# A minibinder against an AraC-type ligand-binding domain

The target came from *Nocardioides* sp. S5 and was annotated as a transcription regulator containing an HTH AraC-type ligand-binding domain; the sequence used may represent just one domain. Its site spanned several β-strands and neighbouring loops, mixing nonpolar and charged side chains.

Target sequence: MVARKMKQFVVDGADALEQACSESFVPLRVNAAATSLRGELLHAQITPGVGMARGTCGRSELVRTPRLVAEQPREDVLLSLFTHGRGEIRQSGRAAVLGSGAGALYDAARPYTLSFPGPMSQLVLQVPPQVAGPA

The starting binder had 69 residues, forming three helices, a short strand and connecting loops.

Starting sequence: MDIDKELVKEMAKELKNPKEFEKLVDEIFELIKKAEKIKDKKFPFKKGGLIVGKNIDELAKEIVKNLKK

The predicted pose of the binder on its target:
Amino acid sequence: MVARKMKQFVVDGADALEQACSESFVPLRVNAAATSLRGELLHAQITPGVGMARGTCGRSELVRTPRLVAEQPREDVLLSLFTHGRGEIRQSGRAAVLGSGAGALYDAARPYTLSFPGPMSQLVLQVPPQVAGPA
Amino acid sequence: MDIDKELVKEMAKELKNPKEFEKLVDEIFELIKKAEKIKDKKFPFKKGGLIVGKNIDELAKEIVKNLKK
Repeated sequence: MVARKMKQFVVDGADALEQACSESFVPLRVNAAATSLRGELLHAQITPGVGMARGTCGRSELVRTPRLVAEQPREDVLLSLFTHGRGEIRQSGRAAVLGSGAGALYDAARPYTLSFPGPMSQLVLQVPPQVAGPA
Repeated sequence: MDIDKELVKEMAKELKNPKEFEKLVDEIFELIKKAEKIKDKKFPFKKGGLIVGKNIDELAKEIVKNLKK
């Protein structure tokens, strides 16, 4: 019953991963040196407008550039929780290396970089900026 | 804002610590509800940006610290 609300993407290459992430979360770029970058994304909306995803991929860099922020603005709040491997998140002059079990909350309204030095797994929660309910 | 709790549970069921993940989601939802009540459009980034934690409990504590500043 619940599983029918999930979408799975199995992606091969940085362009495919970039498209899957941009459709599921916020517009971003994916950089990868390896031509064999593989990834998997399981995505669902846990309520209208609020996304959740489980993802894996190899060595790569996900970048929300200043140009993307200006041309495709989003004000979502993003939470990343690393379940395997590690990554680095950089935003607004701050940086953190996040190992398994660690997480970060960051702002899609400003540029950021997520760097994965090798294979990793994470859960991502996307929260919209508008939280006002019915009056 | 009704979160599909069964869907969250399904997303978490293959994790080593699925109960911790479910708790984090509940806490984030409660923080969203609080932000709605006070109409705080800068939630949770009132000061600085990037908020980090070495585990779920520490991340939640750091988020709350940011709200109090």

All structures and effects described here were predictions from a structural model, plausible but untested by experiment. Each candidate carried several binder substitutions and was compared with its parent, the best design up to that point.

## The helices and their loops

The first candidate changed aspartate 4 to phenylalanine, glutamate 10 to glutamine and isoleucine 28 to leucine. On the target, Asp4 had formed a salt bridge with Lys5 and a backbone hydrogen bond with Ile46, Glu10 had touched Val2 and Met6, and Ile28 had met Leu125. The combination was predicted to be strongly deleterious. Phe4 lay against target Ile46 and Met52, probably a poor exchange for both polar links, while Gln10 only grazed Met6 and Leu28 shifted to Leu79.

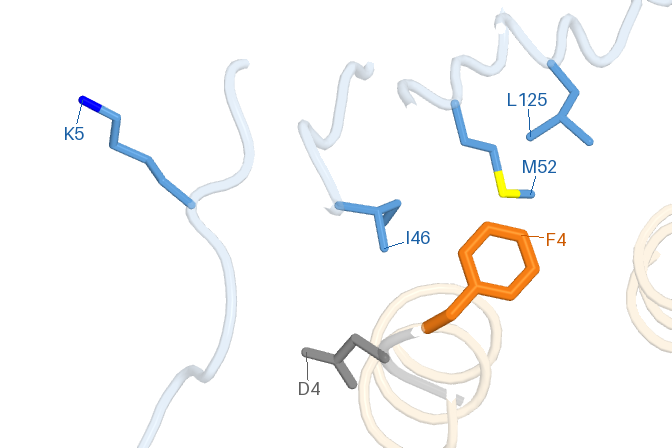
Aspartate 4 to phenylalanine, with the old side chain gray, the new one orange, and target Lys5, Ile46, Met52 and Leu125 blue. Here and below, any dashes link polar atoms that lie close in one sampled model; a bond that most other predictions lack is treated as absent in the text.

Next came leucine 7 to tyrosine and valine 25 to tyrosine. Leu7 had nestled among target Val2, Lys5, Met6, Ala44 and Ile46, and Val25 against Met52. This candidate was predicted to bind worse. Tyr7 hydrogen-bonded to the target's Lys5 backbone but left Val2 and Ile46, and Tyr25 found no stable partner. Both sites seemed to suit smaller aliphatic groups.

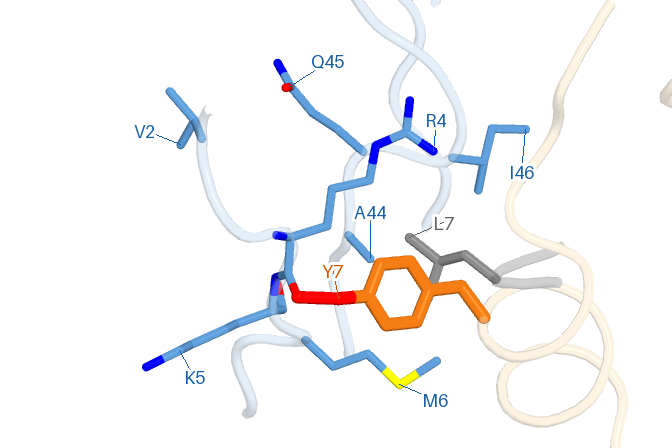
Leucine 7 to tyrosine, beside target Lys5, Met6, Ala44 and Ile46.

Phenylalanine 45 to tyrosine, glycine 49 to alanine and valine 52 to isoleucine followed. Phe45 had covered target Val77, Leu105, Tyr106 and Asp107, Gly49 had brushed Arg94 and Arg110, and Val52 had contacted Ala96, Leu98 and Ala104. The predicted effect was neutral, and the parent stayed. Tyr45 and Ile52 kept the same partners, as might be expected of conservative replacements, and Ala49 made only glancing contacts.

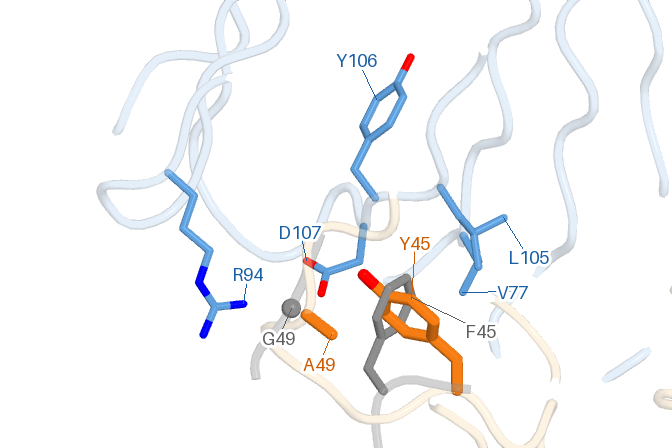
Phenylalanine 45 to tyrosine and glycine 49 to alanine near target Val77, Arg94 and Leu105, with the old binder overlaid on the new pose.

Another candidate combined lysine 16 to glutamate, phenylalanine 29 to isoleucine and isoleucine 56 to proline. Only Ile56 had reached the target, lightly, at Leu81 and Gly101. The set was predicted to be beneficial, and all three were carried forward. Ile29 engaged target Val127 and Pro56 settled on Leu81, while Glu16 made no lasting contact. Closer nonpolar packing may have helped, although no substitution was tested alone.

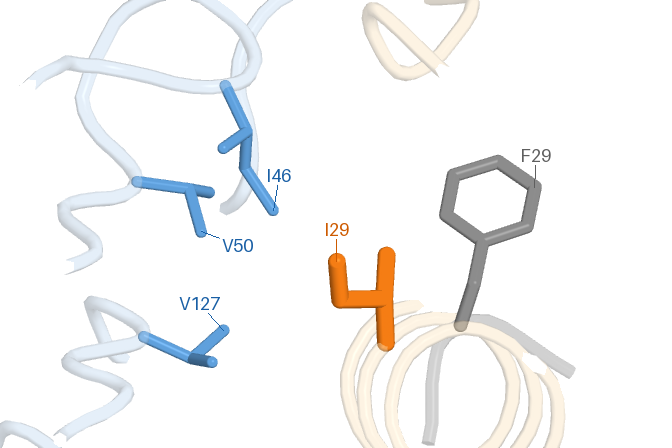
Phenylalanine 29 to isoleucine, with target Ile46, Val50 and Val127.

## The binder strand and its surroundings

On this new parent, valine 25 to isoleucine accompanied lysine 33 to phenylalanine and valine 52 to threonine. Val25 had touched target Met52 and Leu125, Lys33 had touched Val131, and Val52 had faced Ala96, Leu98 and Ala104. Binding was predicted to be worse. Ile25 lost Met52 and Phe33 lost Val131. Thr52 retained its neighbours, but placed a hydroxyl among nonpolar groups, possibly at a cost.

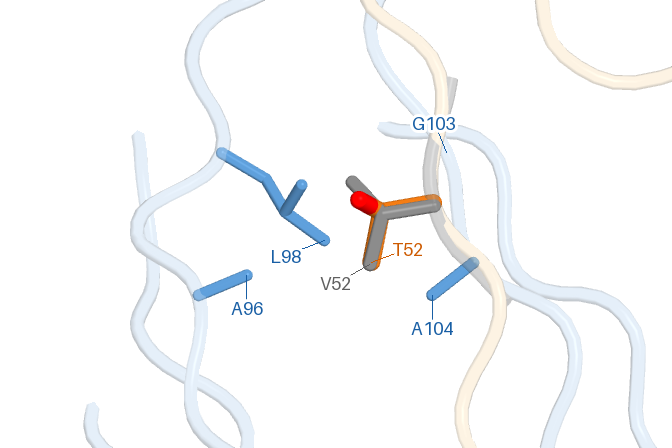
Valine 52 to threonine, facing target Ala96, Leu98 and Ala104.

Valine 52 to threonine recurred with isoleucine 51 to valine and lysine 54 to aspartate. Ile51 had both packed against target Leu105 and hydrogen-bonded to its backbone; Lys54 had skimmed Gly101 and Ala102. These substitutions were predicted to be deleterious. Thr52 and Asp54 kept the earlier contacts, but Val51 preserved only the hydrogen bond, apparently being too short to pack on Leu105.

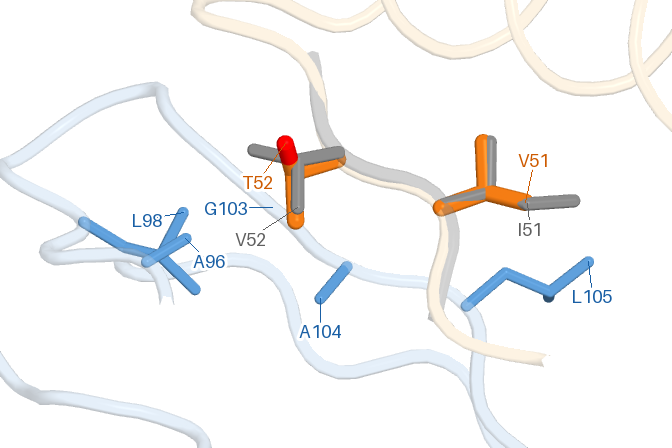
Valine 52 to threonine and isoleucine 51 to valine, opposite target Ala96, Leu98, Ala104 and Leu105.

Lysine 42 to isoleucine was paired with isoleucine 51 to glutamate, replacing a residue without a steady partner and the one paired with target Leu105. The candidate was predicted to bind far worse. It could not be placed reliably on the target, perhaps because burying a carboxylate beside leucine disrupted the strand pairing.

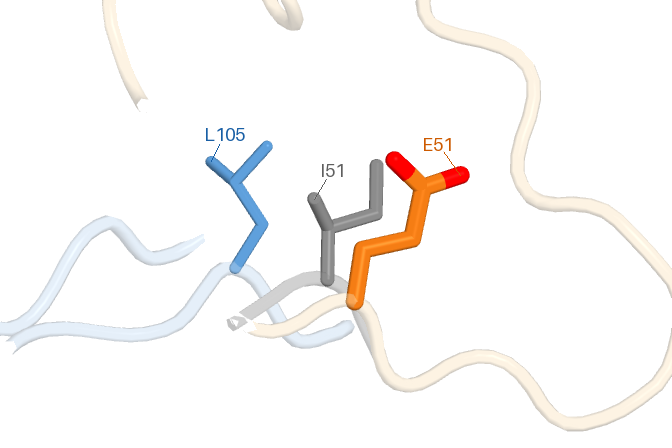
Isoleucine 51 to glutamate, next to target Leu105.

Aspartate 4 to glutamate, isoleucine 29 to valine and proline 56 to isoleucine altered residues that had contacted target Lys5 and Ile46, Val127, and Leu81, respectively. The prediction was for worse binding. Glu4 held Ile46 but lost the salt bridge, Val29 no longer reached Val127, and Ile56 still met Leu81. Side-chain length may therefore have mattered even where the chemistry was conserved.

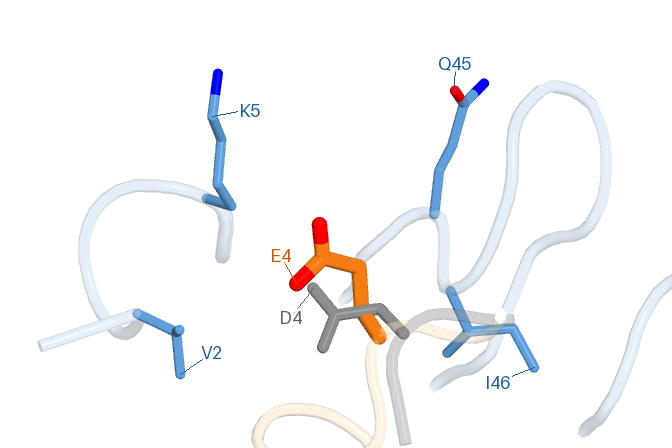
Aspartate 4 to glutamate, near target Lys5 and Ile46.

Lysine 33 to glutamine and isoleucine 51 to glutamine replaced the partners of target Val131 and Leu105. Together they were predicted to be highly deleterious. Gln33 kept Val131 and added Val127, whereas Gln51 lost both packing and backbone bonding with Leu105. Even an uncharged polar group thus appeared unsuitable at position 51.

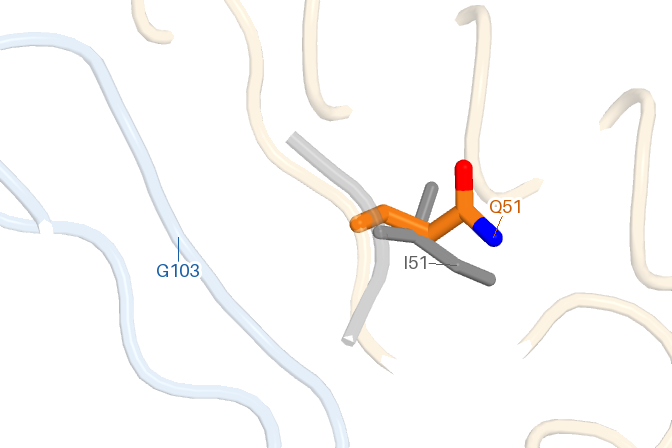
Isoleucine 51 to glutamine near target Gly103, with the old binder overlaid on the new pose.

## The second helix, long loop and N-terminus

One candidate brought together phenylalanine 21 to arginine, lysine 47 to leucine and glycine 49 to alanine. Phe21 had rested on target Met52, Leu81 and Leu123, Lys47 had made a backbone hydrogen bond to Arg94, and Gly49 had no regular partner. It was predicted to bind much worse. Neither Arg21 nor Leu47 held a contact, and Ala49 just brushed the target. Putting a charge on that hydrophobic patch was a likely cause.

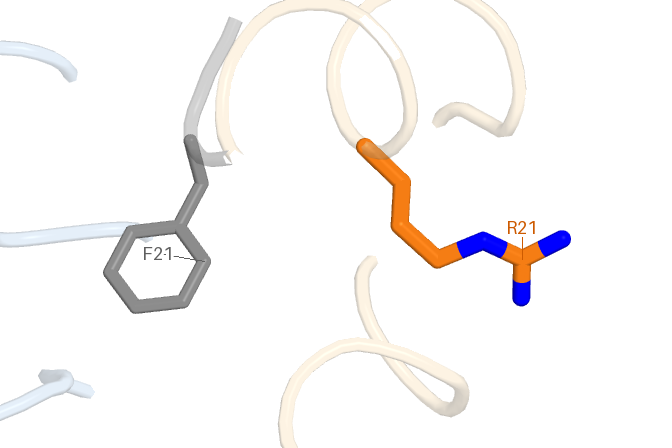
Phenylalanine 21 to arginine, with the old binder overlaid on the new pose and no target residue near enough to draw.

Valine 25 to tryptophan came with phenylalanine 43 to valine. Val25 had sat against target Met52 and Leu125, while Phe43 had lacked a consistent contact. A strongly deleterious effect was predicted. Trp25 met target Ile46 instead, and Val43 reached Gly133 and Pro134. As with tyrosine, a large ring at position 25 seemed not to fit the original space.

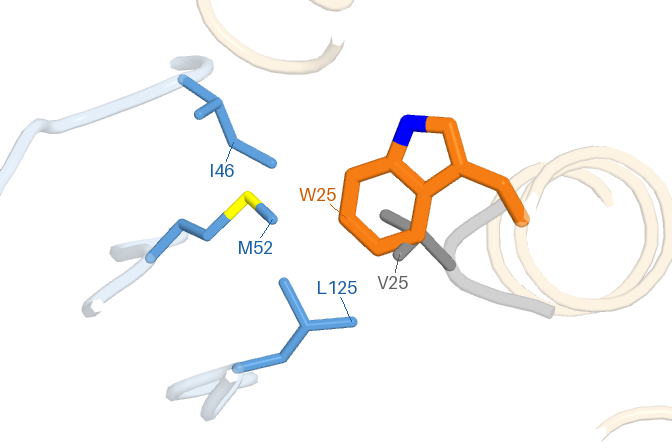
Valine 25 to tryptophan, among target Ile46, Met52 and Leu125.

Isoleucine 3 to methionine, lysine 33 to valine and glycine 48 to aspartate were then combined. Ile3 had leaned on target Ile46 and Lys33 on Val131, with Gly48 lightly touching Ser92 and Arg110. Predicted binding was far worse. No dependable complex emerged, so the contacts offered no explanation, though the loop may have needed glycine's backbone freedom.

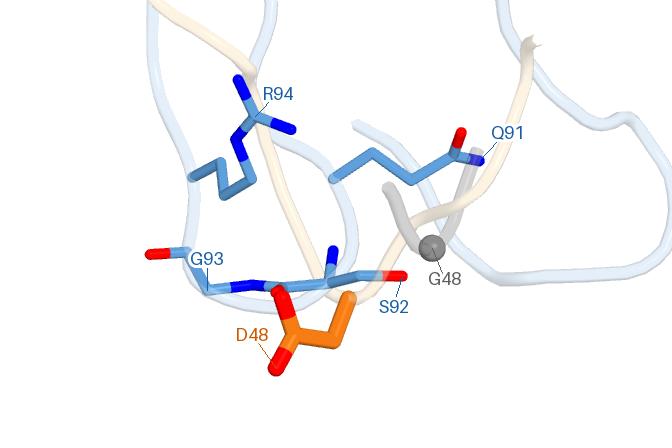
Glycine 48 to aspartate near target Gln91, Ser92 and Arg94, with the variant laid onto the parent's pose.

Aspartate 4 to leucine joined isoleucine 51 to glutamate, at residues that had bonded to target Lys5 and Ile46, and to Leu105. This pair was predicted to be severely deleterious. Its position on the target was uncertain, as with the earlier Glu51 candidate. That repetition implicated the glutamate, although losing Asp4 could also have contributed.

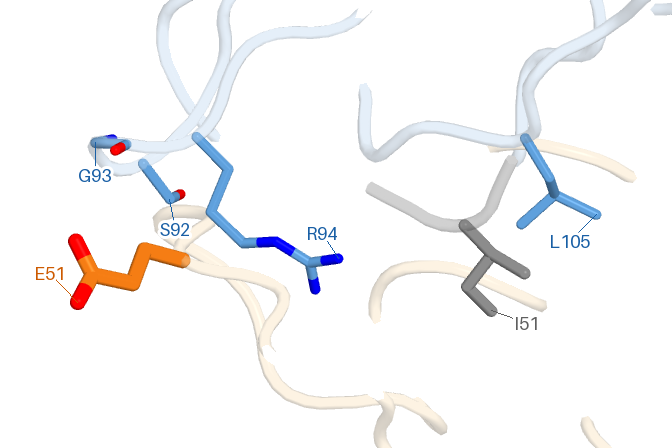
Isoleucine 51 to glutamate near target Arg94 and Leu105, with the variant laid onto the parent's pose.

## The first helix and the loops flanking the strand

Methionine 1 to leucine, leucine 7 to phenylalanine and alanine 12 to arginine came next. On the target, Met1 had touched Ala132, Leu7 had contacted Lys5, Met6, Ala44 and Ile46, and Ala12 had grazed Leu123. The candidate was predicted to bind far worse. Leu1 moved to target Thr47 and Val131, Arg12 had no stable contact, and Phe7 spread to Arg4, Leu42 and Met52. Binder Glu10 lost its hold on target Val2 and Arg54, suggesting that the helix had shifted.

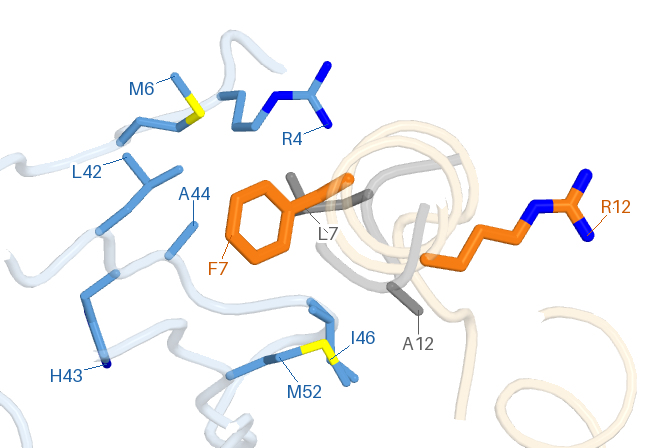
Leucine 7 to phenylalanine and alanine 12 to arginine, with target Arg4, Met6, Leu42, Ile46 and Met52.

Leucine 7 to phenylalanine returned alongside phenylalanine 21 to tryptophan and phenylalanine 43 to methionine. Leu7 and Phe21 had occupied the patches around target Ile46 and Leu81, while Phe43 had no fixed partner. The outcome was predicted to be deleterious. Phe7 again reached target Arg4 and Met52, Trp21 added Leu79 and Met43 found Val77, but binder Glu10 lost target Val2 and Met6. The larger rings may have displaced their neighbours.

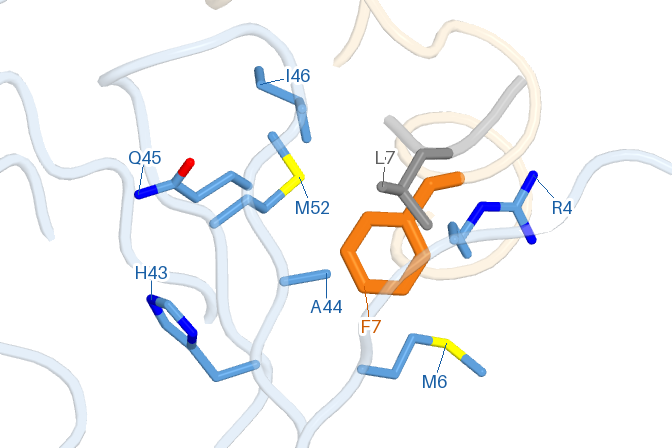
Leucine 7 to phenylalanine, among target Arg4, Met6, Ala44, Ile46 and Met52.

Lysine 41 to arginine, phenylalanine 43 to valine and lysine 54 to aspartate involved little direct contact: Lys41 had brushed target Glu75, and Lys54 Gly101 and Ala102. Much worse binding was predicted. Arg41 and Val43 made no persistent contacts, and Asp54 remained peripheral. These small changes did not explain the size of the effect.

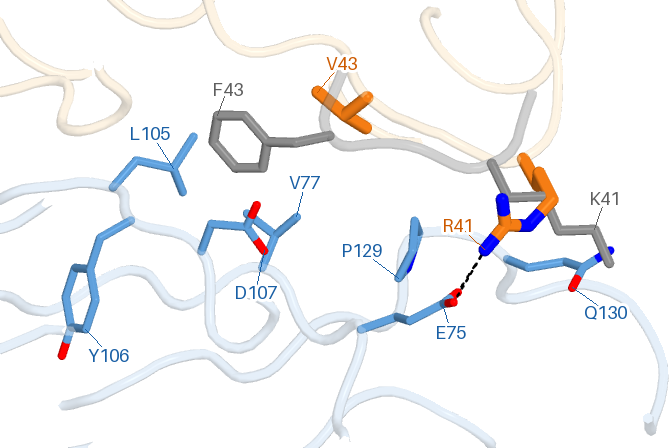
Lysine 41 to arginine and phenylalanine 43 to valine, near target Glu75, Val77 and Pro129.

Valine 8 to isoleucine was paired with glycine 49 to lysine. Val8 had packed against target Ile46 and Met52, while Gly49 had no steady partner. The pair was predicted to be beneficial, and this candidate became the parent. Ile8 kept both partners, perhaps filling the space more fully, and Lys49 lightly touched target Gln91 and Leu105 through Asp107, where its charge may have suited the aspartate. Binder Asp4 switched its salt bridge to target Arg4. Neither substitution could be credited separately.

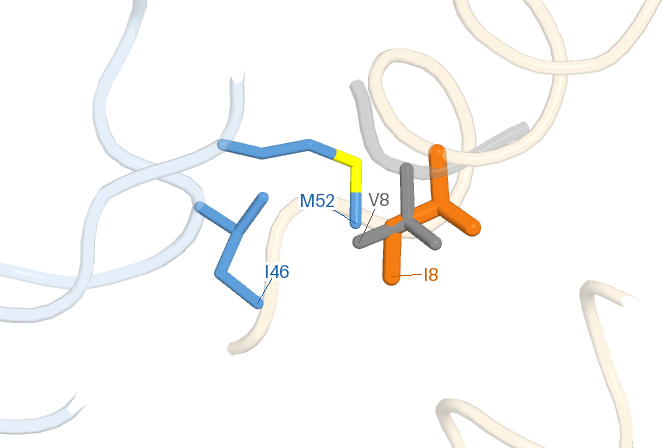
Valine 8 to isoleucine, against target Ile46 and Met52.

Lysine 41 to glutamine and phenylalanine 45 to leucine followed. In this parent, Lys41 had lain along target Val131 through Gly133, with a backbone bond to Val131, and Phe45 had spanned Val77 and Leu105 through Asp107. The candidate was predicted to bind worse. Gln41 retained only the bond and Leu45 only Leu105. Backbone bonds to target Pro129 and Asp107 also disappeared, suggesting a loosened loop.

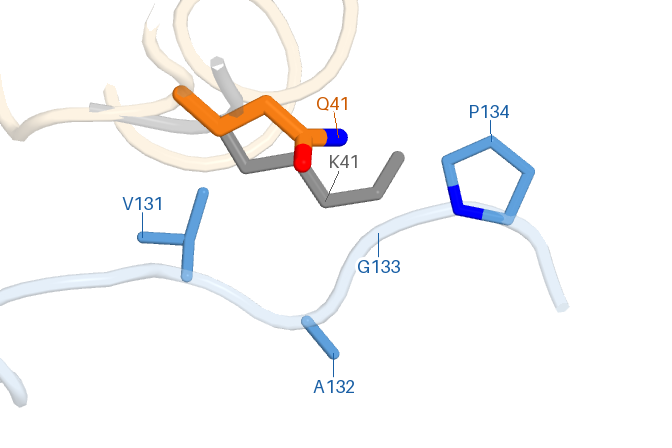
Lysine 41 to glutamine, beside target Val131 through Pro134.

Glutamate 6 to lysine and asparagine 55 to tyrosine replaced residues that had only skimmed the target, at Arg4 and at Gly101 and Ala102, respectively. They were predicted to be strongly deleterious. Tyr55 packed on target Leu81, Gly101 and Ala102 and hydrogen-bonded to the Phe82 and Gly101 backbones. However, Lys6 had no stable contact and binder Asp4 lost its salt bridge, possibly because the lysine repelled target Arg4.

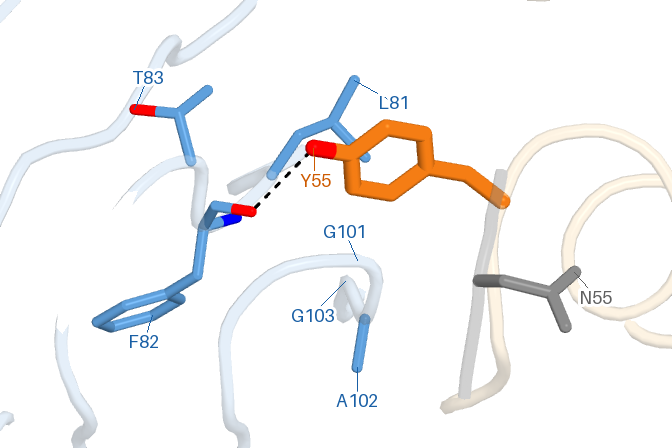
Asparagine 55 to tyrosine, with target Leu81, Phe82, Gly101 and Ala102.

## The interface as a whole

The best design carried Ile8, Glu16, Ile29, Lys49 and Pro56. It was predicted to bind far better than the starting design, with a confidently modelled interface.

Final sequence: MDIDKELIKEMAKELENPKEFEKLVDEIIELIKKAEKIKDKKFPFKKGKLIVGKNPDELAKEIVKNLKK

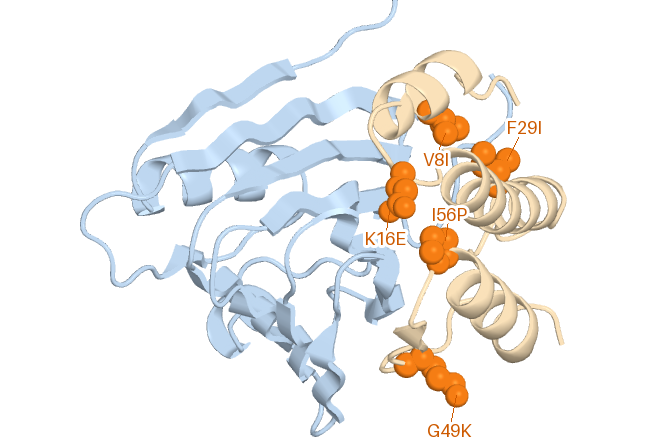
The final complex, with the target pale blue, the binder pale orange and side chains that differ from the start as orange spheres.

The predictions favored a broad nonpolar surface secured by backbone hydrogen bonds, notably from binder Ile51 and Gly53 to target Leu105 and Gly103. Position 51 was best served by isoleucine, 52 by valine or isoleucine, and 45 by an aromatic ring over target Val77 and Leu105. Around target Ile46, Met52, Leu81 and Leu125, the favored binder residues were Leu7, Ile8, Met11, Phe21, Val25 and Ile28. At the margins, the predictions favored aspartate at 4 near the target's basic N-terminus, lysine at 41 and glycine at 48.

Because substitutions came in groups, these preferences remained inferences. They argued against polar residues at binder positions 21, 51 and 52, aromatic rings at 7 and 25, and added contacts that came at the expense of existing ones.